The target is the ribonuclease VapC from Methylocystis.

Target sequence: MFVDTSAIVAILCGEDDAAELAGRLASAERRFTSPVVRLEACMVLALKLDITPAQANALFEDFLDEAHVSITPINDKIGVLAVACFESYGKGRHPARLNLGDCLSYACAKAYRSALLFKEDDFSQTDVETTSARARNDPQS

Starting nanobody, numbered sequentially rather than by an antibody scheme: DVQLQASGGGSVQAGGSLRLSCVASQNLSTIWLWGWYRQVPGSQRERVALIGKSVIDYAGSVEGRFTISRDNAKNSIYLQMNNLKPEDSAVYYCRAFGIGNYWGQGTQVTVSS

Modelled complex:
């Protein structure tokens, strides 16, 4: 399971669906995220919690340790997949309106053939596998 | 399920002090962050203080007057509130963050001028 920024922020800020997202995360056999998610999550956490980015990063490290989430590097293969993602689902090209971080999270999930854990509806308009075990060959739902 | 019990609220005159306590019903070894929040009627809950393994933080309105602390052996956090002002009057809630999110029942703090 690849854990996107929106899911991590929802859990750590205690949003209404935080318990559901945390439960889906805990049920996964493998959990990972990316260096881009670290930066995005820390930027949002610093704003929402009114703390420094360094304090947000300490919180993020505590989350990775407690939730057993690993960091996976982003290589050029993932970059190529992110470009393809932007062409198909990107902001200004598709109703999903995926941004830079979204395309990289999508590409990471695709590269490792993993389900994506997220809060925002944007990924639901893509062919990415979700934690609901929905079939990935249902791109029109 | 885990329960958080908040206590120590009450009425005090401006400039006074109170100490809030929050205890978890079970040992929460997977809790990485605790917090105190407050709410006045008609408003959303606002963050007052956070304490984690590597983080302590305060809202600007309470910095220097309030102190959060943690006692892991007692599964408890505390909020020492000094130099209380009428604008600190609210229902205070404790919260625990982990693989699971837990809210305490509120405790009323009333500061009279």
């Amino acid at each position: 399971m690849f854990v996107d920024t929106s899911a991590i922020v929802a859990i750590l800020c205690g949003e209404d669906d935080a318990a559901e997202l945390a439960g889906r995360l805990a049920s996964a056999e493998r959990r990972f995220t990316s260096p881009v998610v670290r930066l995005e999550a820390c930027m949002v956490l610093a704003l929402k919690l009114d703390i420094t980015p360094a304090q947000a990063n300490a919180l993020f490290e505590d989350f990775l340790d407690e939730a057993h989430v690993s960091i996976t590097p982003i290589n050029d293969k993932i970059g190529v997949l992110a470009v393809a993602c932007f062409e198909s689902y990107g902001k200004g090209r598709h109703p999903a309106r995926l941004n830079l971080g979204d395309c990289l999270s999508y590409a990471c999930a695709k590269a490792y053939r993993s389900a994506l854990l997220f809060k925002e509806d944007d990924f639901s308009q893509t062919d990415v596998e979700t934690t609901s075990a929905r079939a990935r060959n249902d791109p029109q739902s | 399920d885990v329960q958080l019990q908040a206590s120590g609220g009450g009425s005090v005159q401006a400039g006074g002090s109170l100490r809030l306590s929050c205890v978890a019903s079970q040992n929460l070894s997977t809790i990485w962050l605790w917090g105190w929040y407050r709410q006045v009627p008609g408003s959303q809950r606002e963050r007052v203080a956070l304490i984690g393994k590597s983080v302590i933080d305060y809202a600007g309105s309470v910095e220097g007057r309030f102190t959060i602390s943690r006692d892991n052996a007692k599964n408890s956090i505390y909020l020492q509130m000094n130099n209380l002002k009428p604008e600190d009057s609210a229902v205070y809630y404790c919260r625990a963050f982990g693989i699971g999110n837990y809210w305490g029942q509120g405790t009323q703090v009333t500061v009279s001028s």

All structures and outcomes here are predicted rather than measured, so real binding may differ.

## Step 1: Position 57

The starting nanobody, our first reference, has no reliably predicted position on the target, so its CDR2 residue D57 has no contacts to go by. What happens when D57N removes the charge but keeps the shape?

The modelled interaction gets much stronger. The nanobody now docks, with N57 resting against target I51 and Q55 and hydrogen bonding to Q55. A neutral amide probably suits the hydrophobic I51 and nearby acidic D50 of the target better than a carboxylate does. This design becomes the reference.

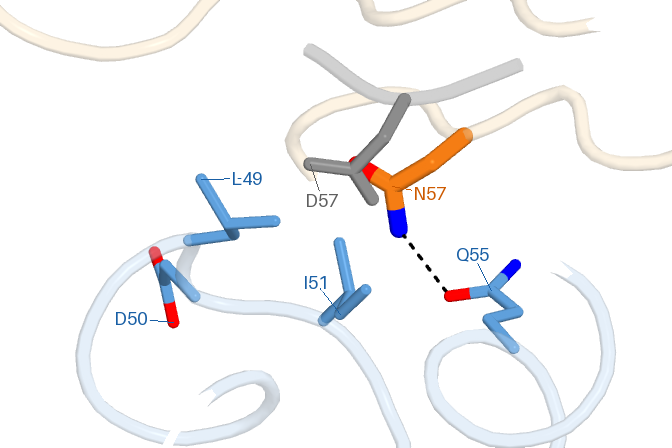
D57N is shown with the old side chain in gray, the new one in orange, and target L49, D50, I51 and Q55 in blue. These views use one predicted model apiece and draw its polar contacts as dashes; only those that persist from model to model count as bonds in the text.

## Step 2: Positions 55 and 57

Binder V55 lies against target Q55, while N57 contacts both I51 and Q55. How does this patch take the larger side chains of V55I and N57Y?

The modelled interaction becomes far weaker, and the reference stays. No dependable docking remains. Crowding or loss of the asparagine's hydrogen bond could be responsible, but the two mutations cannot be separated.

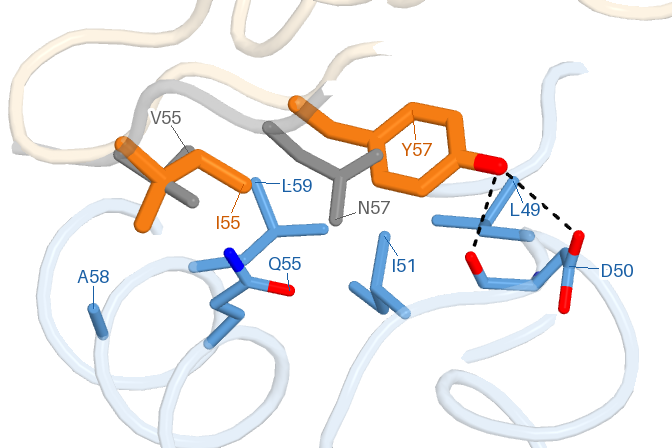
N57Y and V55I are shown near target I51, Q55, A58 and L59.

## Step 3: Positions 33 and 54

In CDR1, L33 touches target L59. In CDR2, S54 hydrogen bonds to target D62 through both backbone and side chain. What comes of trimming them with L33V and S54G?

A much weaker modelled interaction results, so neither is kept. The nanobody's placement becomes uncertain. Glycine has no hydroxyl to offer target D62 and valine may fall short of L59, and either loss could matter.

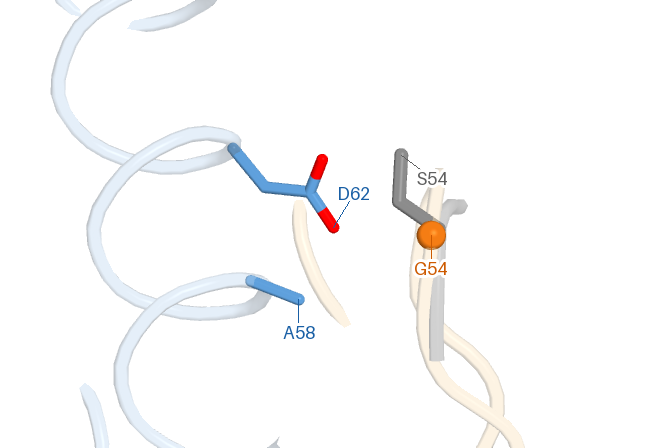
S54G is shown beside target A58 and D62.

## Step 4: Position 97

F97 in CDR3 sits against target C13 and L49. What if F97E puts an acid in place of the ring?

The modelled interaction weakens, and the reference keeps F97. E97 only grazes target L12, C13 and G14, and the binder's framework residue R47 loses its salt bridge, hydrogen bond and packing with target D50. A charge is probably a poor match for this largely nonpolar patch.

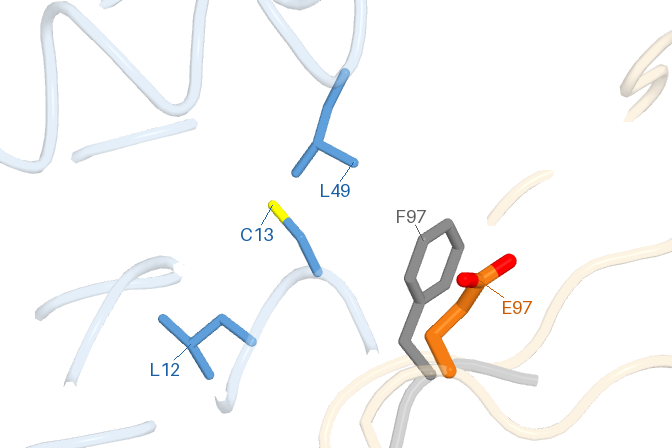
F97E is shown with target L12, C13 and L49.

## Step 5: Positions 33 and 99

Binder L33 meets target L59, and I99 in CDR3 covers A19 and A22 on a target helix. Where do L33S and I99V take the design?

They make the modelled interaction far weaker and are dropped. The complex has no trustworthy arrangement. Both mutations remove hydrophobic surface from a contact, a plausible cause, though the share of each is unknown.

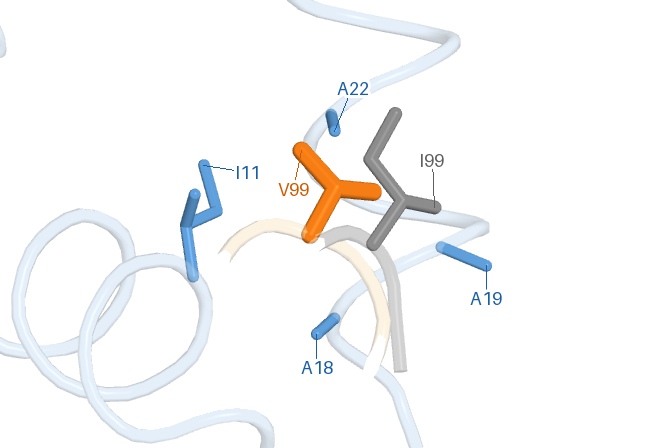
I99V is laid onto the earlier design's pose beside target I11, A18, A19 and A22.

## Step 6: Positions 50 and 101

L50 in CDR2 just brushes target L49 and I51, while N101 in CDR3 rests on target G14. What would you expect from L50V with N101G?

The modelled interaction is much weaker, leaving the reference unchanged. V50 keeps only a faint touch on target I51, and G101 has no lasting contact. These small losses hardly explain so large a drop, although glycine may also loosen CDR3.

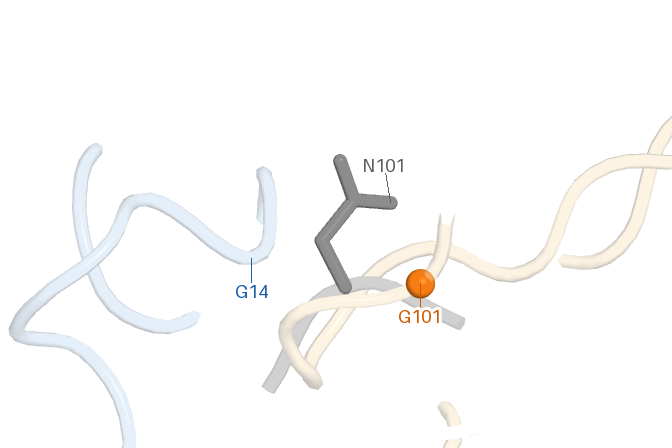
N101G is shown next to target G14.

## Step 7: Positions 97, 98 and 101

Binder F97 contacts target C13 and L49, G98 skims target I11 and G14, and N101 also meets G14. How does CDR3 fare with F97L, G98Y and N101D together?

The modelled interaction strengthens, and all three enter the reference. L97 holds on to target C13, Y98 lightly touches I11, and D101 forms a backbone-to-backbone hydrogen bond with G14. Leucine keeps position 97 nonpolar, and replacing glycine may steady the loop, but no single mutation can claim the gain.

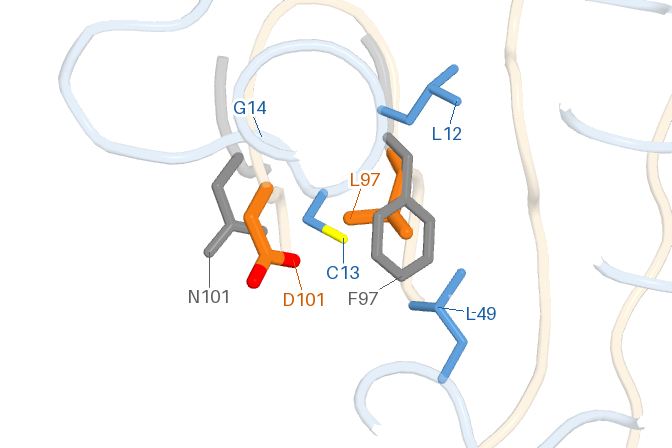
F97L and N101D are shown with target L12, C13, G14 and L49.

## Step 8: Positions 55 and 101

Binder V55 now nestles among target Q55, A58 and L59, and D101 has its backbone bond to target G14. What follows from V55Y and D101Q?

The pair leaves the modelled interaction far weaker and is discarded. The nanobody no longer finds a clear position. Tyrosine may be too large for the valine's place against the helix, though Q101 could contribute too.

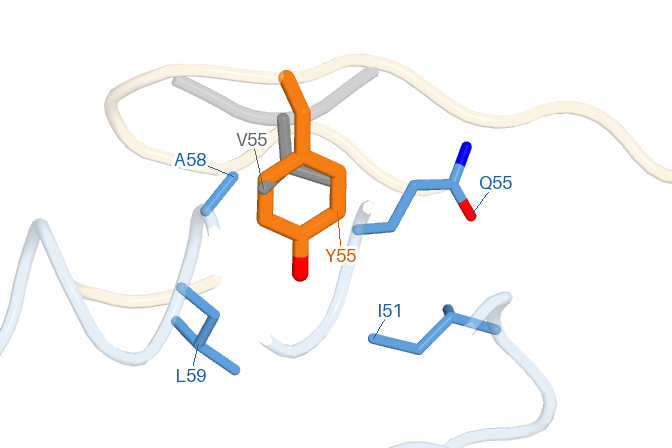
V55Y is laid onto the earlier design's pose near target I51, Q55, A58 and L59.

## Step 9: Positions 32 and 99

W32 in CDR1 spreads across target I11, L12, F63 and E66, while binder I99 touches target A19. What happens when W32V removes one aromatic side chain and I99Y adds another?

The modelled interaction gets stronger, and both are carried forward. V32 makes no consistent contact, and Y99 lies on target I11 and A22. Elsewhere, binder I31 gains contacts with target D62 and E66, and binder L33 with target L49. Removing the tryptophan may let its neighbours settle closer, although its effect is not isolated from that of I99Y.

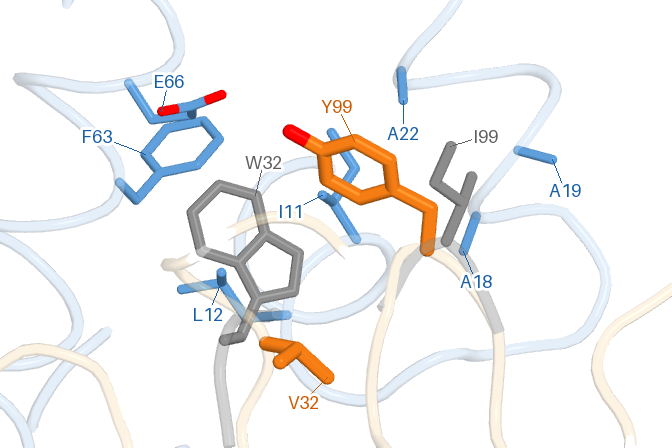
I99Y and W32V are shown with target I11, L12, A19, A22, F63 and E66.

## Step 10: Position 32

Binder V32 has no regular partner on the target. What does the extra carbon of V32L do?

It weakens the modelled interaction, so valine stays. L32 does reach target D62, F63 and E66, but binder I31 and L33 lose the contacts they just gained. A larger residue here seems to compete with its neighbours, which also fits the earlier tryptophan. A new contact has to be weighed against those it displaces.

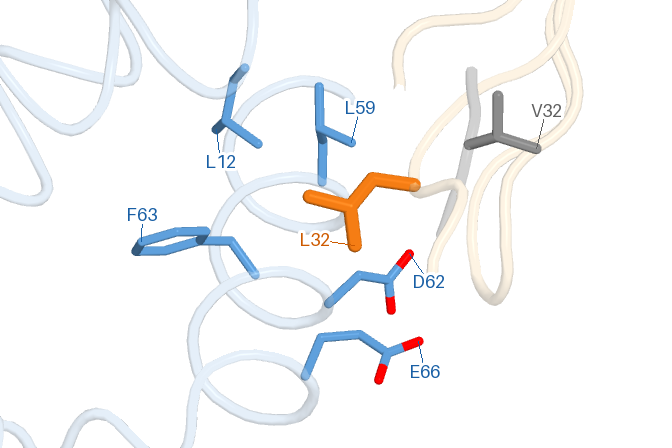
V32L is shown among target L12, L59, D62, F63 and E66.

## Step 11: Position 54

Binder S54 still holds target D62 through backbone and side-chain hydrogen bonds. How does S54V compare?

The modelled interaction comes out weaker, and serine is retained. V54 hardly meets target D62, both bonds disappear, and binder V55 loses touch with target A58. The carboxylate probably favors a small hydrogen bond donor that also lets the backbone approach.

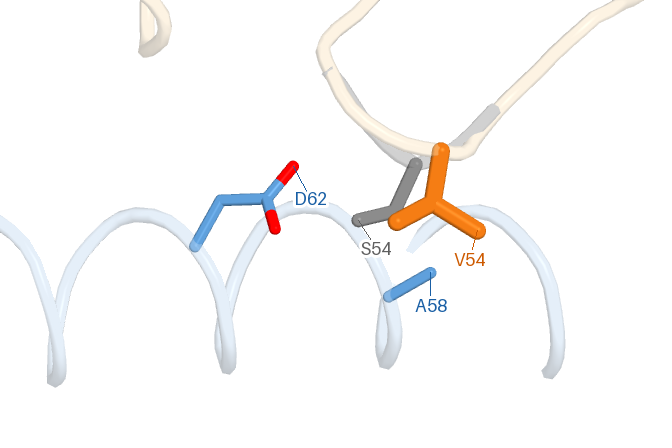
S54V is shown beside target A58 and D62.

## Step 12: Positions 99 and 100

Binder Y99 contacts target I11 and A22, and G100 grazes target G14 and A18. What if Y99I restores the original isoleucine, this time alongside G100S?

A stronger modelled interaction makes this the new reference. I99 fits against target A18, A19 and A22, and its backbone hydrogen bonds to that of I11. S100 only skims target G14, but binder Y98 now presses on target I11 and L12. Isoleucine may suit the shallow alanine surface while serine adjusts the loop, so the credit belongs to the pair.

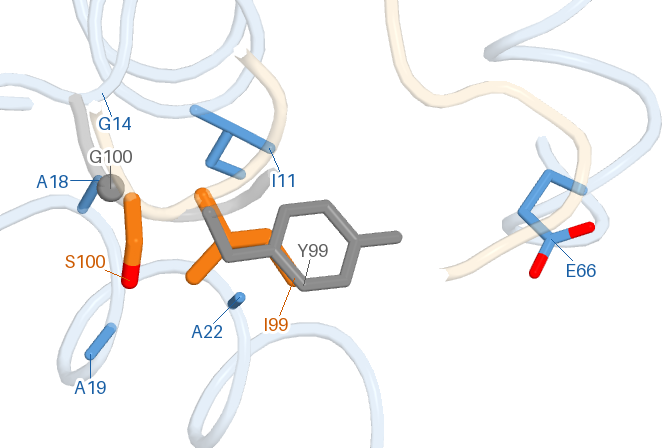
Y99I and G100S are shown with target I11, G14, A18, A19 and A22.

## Step 13: Positions 50, 98 and 99

Binder L50 brushes target L49 and I51, Y98 covers target I11 and L12, and I99 holds the alanine patch and the I11 backbone. What do L50I, Y98F and I99W bring?

The modelled interaction gets much weaker, and none is adopted. The nanobody shifts, with W99 reaching target A22, L25, A26 and A67 but lacking the backbone bond. F98 has no stable contact, and I50 remains marginal. Binder V32, R47 and K53 gain contacts, but S29 loses target E66, and I31 loses both D62 and E66. The bulky tryptophan may be levering the loops out of place, though it is not tested alone.

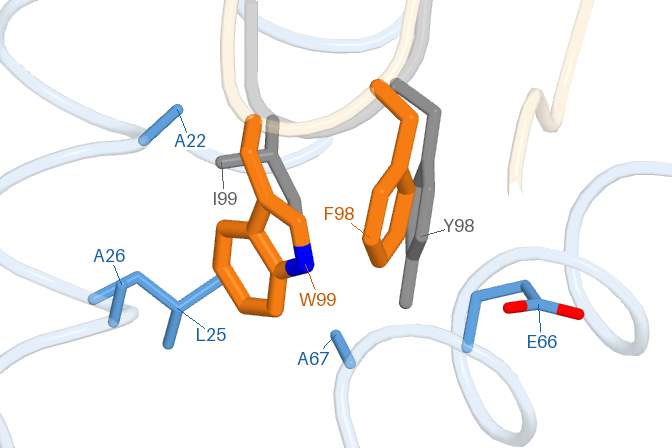
I99W and Y98F are shown near target A22, L25, A26, E66 and A67, with the old binder laid onto the new pose.

## Step 14: Position 29

S29 in CDR1 hydrogen bonds to target E66. Which way does S29E move the design?

It moves toward a far weaker modelled interaction, and the reference stands. E29 finds no steady partner. Binder T30 and V32 pick up contacts, but I31 leaves target D62 and E66, and V55 leaves target L59. The likely cause is that a hydrogen bond gives way to repulsion from an acidic helix face.

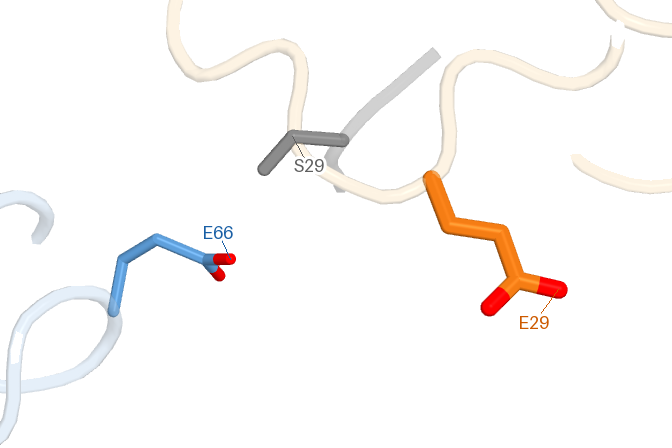
S29E is shown with target E66.

## Step 15: Positions 55 and 56

Binder V55 sits against target Q55, A58 and L59, while I56 scarcely reaches Q55. What is the effect of V55I with I56T?

The modelled interaction turns weaker, so both are set aside. I55 contacts only target Q55, and T56 stays peripheral. CDR1 also rearranges, with T30 and V32 gaining contacts as S29 and I31 lose theirs. Even one added carbon at position 55 may spoil the fit, though I56T could share the blame.

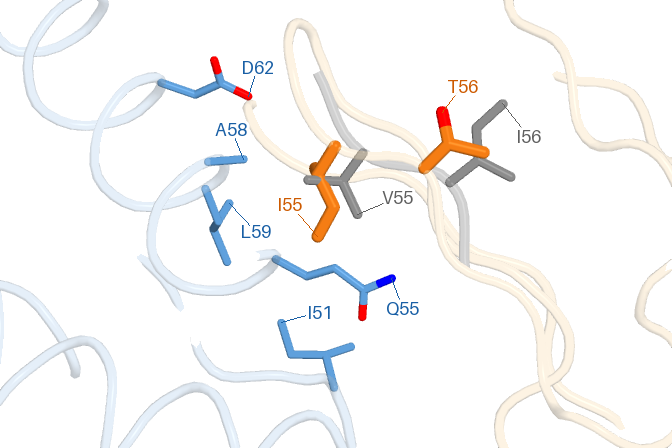
V55I and I56T are shown near target I51, Q55, A58, L59 and D62.

## Step 16: Positions 55 and 99

Binder V55 has the same helix contacts, and I99 meets target A18, A19, A22 and the I11 backbone. What about shrinking one with V55A and moving the other's branch point with I99L?

Together they weaken the modelled interaction greatly and are not kept. No convincing docking emerges. Alanine may leave a gap, and leucine may fit the helix differently despite matching isoleucine in size.

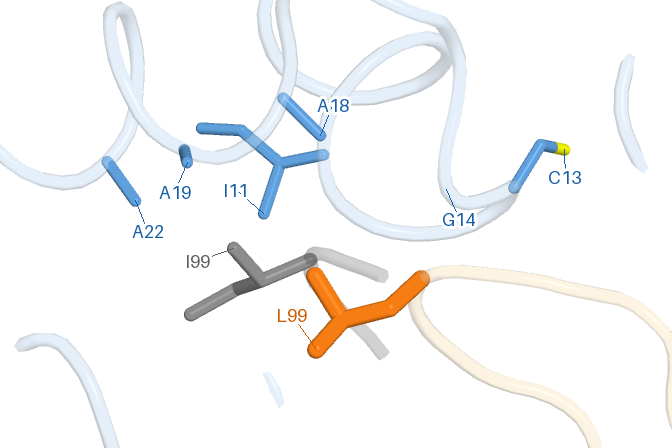
I99L is shown with target I11, C13, G14, A18, A19 and A22.

## Step 17: Positions 33, 54 and 98

Binder L33 touches target L59, S54 bonds to target D62, and Y98 lies on target I11 and L12. How does the complex respond to L33I, S54T and Y98V?

Its modelled interaction becomes much weaker, and the reference is unchanged. The predicted placement is too uncertain to read contacts from. All three new residues branch next to the backbone, which might strain the loops, and valine lacks tyrosine's reach.

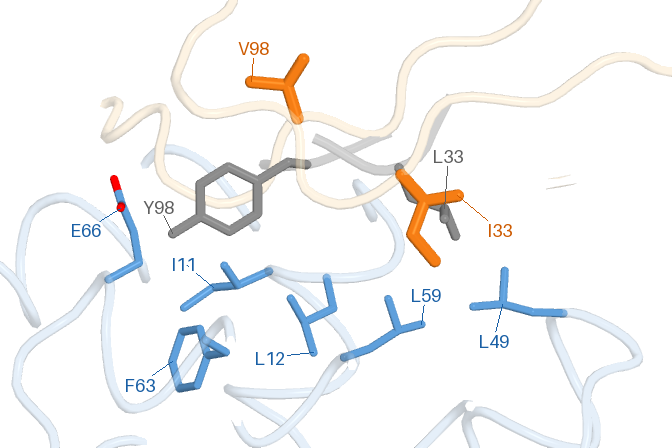
Y98V and L33I are laid onto the earlier design's pose near target I11, L12, L49 and L59.

## Step 18: Positions 97, 98 and 101

Binder L97 rests on target C13 and Y98 on target I11 and L12, while D101 now only brushes C13 and G14. What do you predict for L97Y, Y98D and D101S?

The modelled interaction is far weaker, and the mutations are left behind. The nanobody has no well-defined position. Aspartate facing the target's hydrophobic I11 and L12 is a reasonable suspect, but the other two mutations are not cleared.

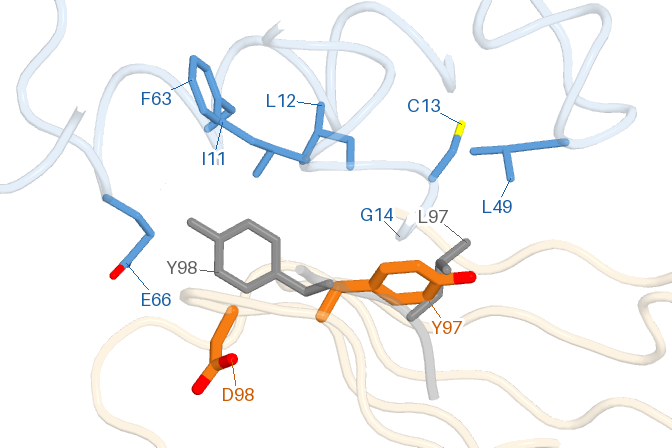
L97Y and Y98D are shown with target I11, L12, C13, G14 and L49.

## The resulting design

The best design is the reference from step 12, whose modelled interaction is far stronger than that of the start. It carries W32V, D57N, F97L, G98Y, G100S and N101D, with position 99 back at isoleucine.

Final sequence: DVQLQASGGGSVQAGGSLRLSCVASQNLSTIVLWGWYRQVPGSQRERVALIGKSVINYAGSVEGRFTISRDNAKNSIYLQMNNLKPEDSAVYYCRALYISDYWGQGTQVTVSS

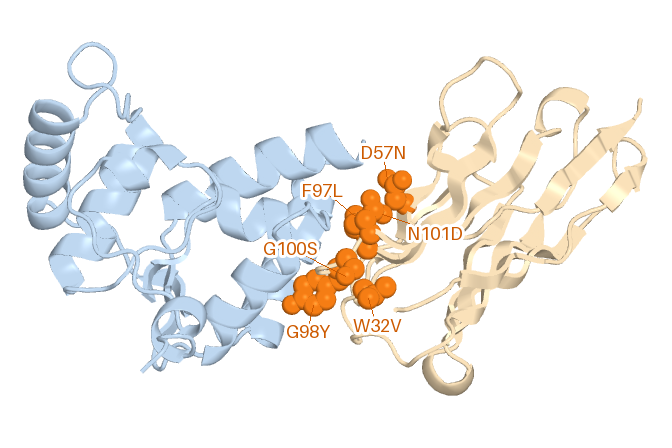
The final complex is shown with the target in pale blue, the binder in pale orange, and side chains that differ from the start as orange spheres.

## What does this target want from a binder?

The predictions favor nonpolar CDR3 contacts with the target's N-terminal region: binder L97 on C13, Y98 on I11 and L12, and I99 on A18, A19 and A22, with a backbone bond to I11.

Along the target's stretch from D50 to E66, they favor compact, neutral hydrogen bonding residues: binder N57 for Q55, S54 for D62 and S29 for E66. Binder R47 supplies a salt bridge to target D50. Around these, binder V55 fits against target Q55, A58 and L59, L33 against L59, I31 against D62 and E66, and K53 against D62. Position 32 does best as valine among the residues tried, apparently by leaving its neighbours room.

Single mutations argue against acids at binder positions 29, 57 and 97, valine at 54 and leucine at 32. Replacing binder L33 or V55 also accompanies a weaker modelled interaction every time, but always alongside other mutations, so the case for preserving them is less certain.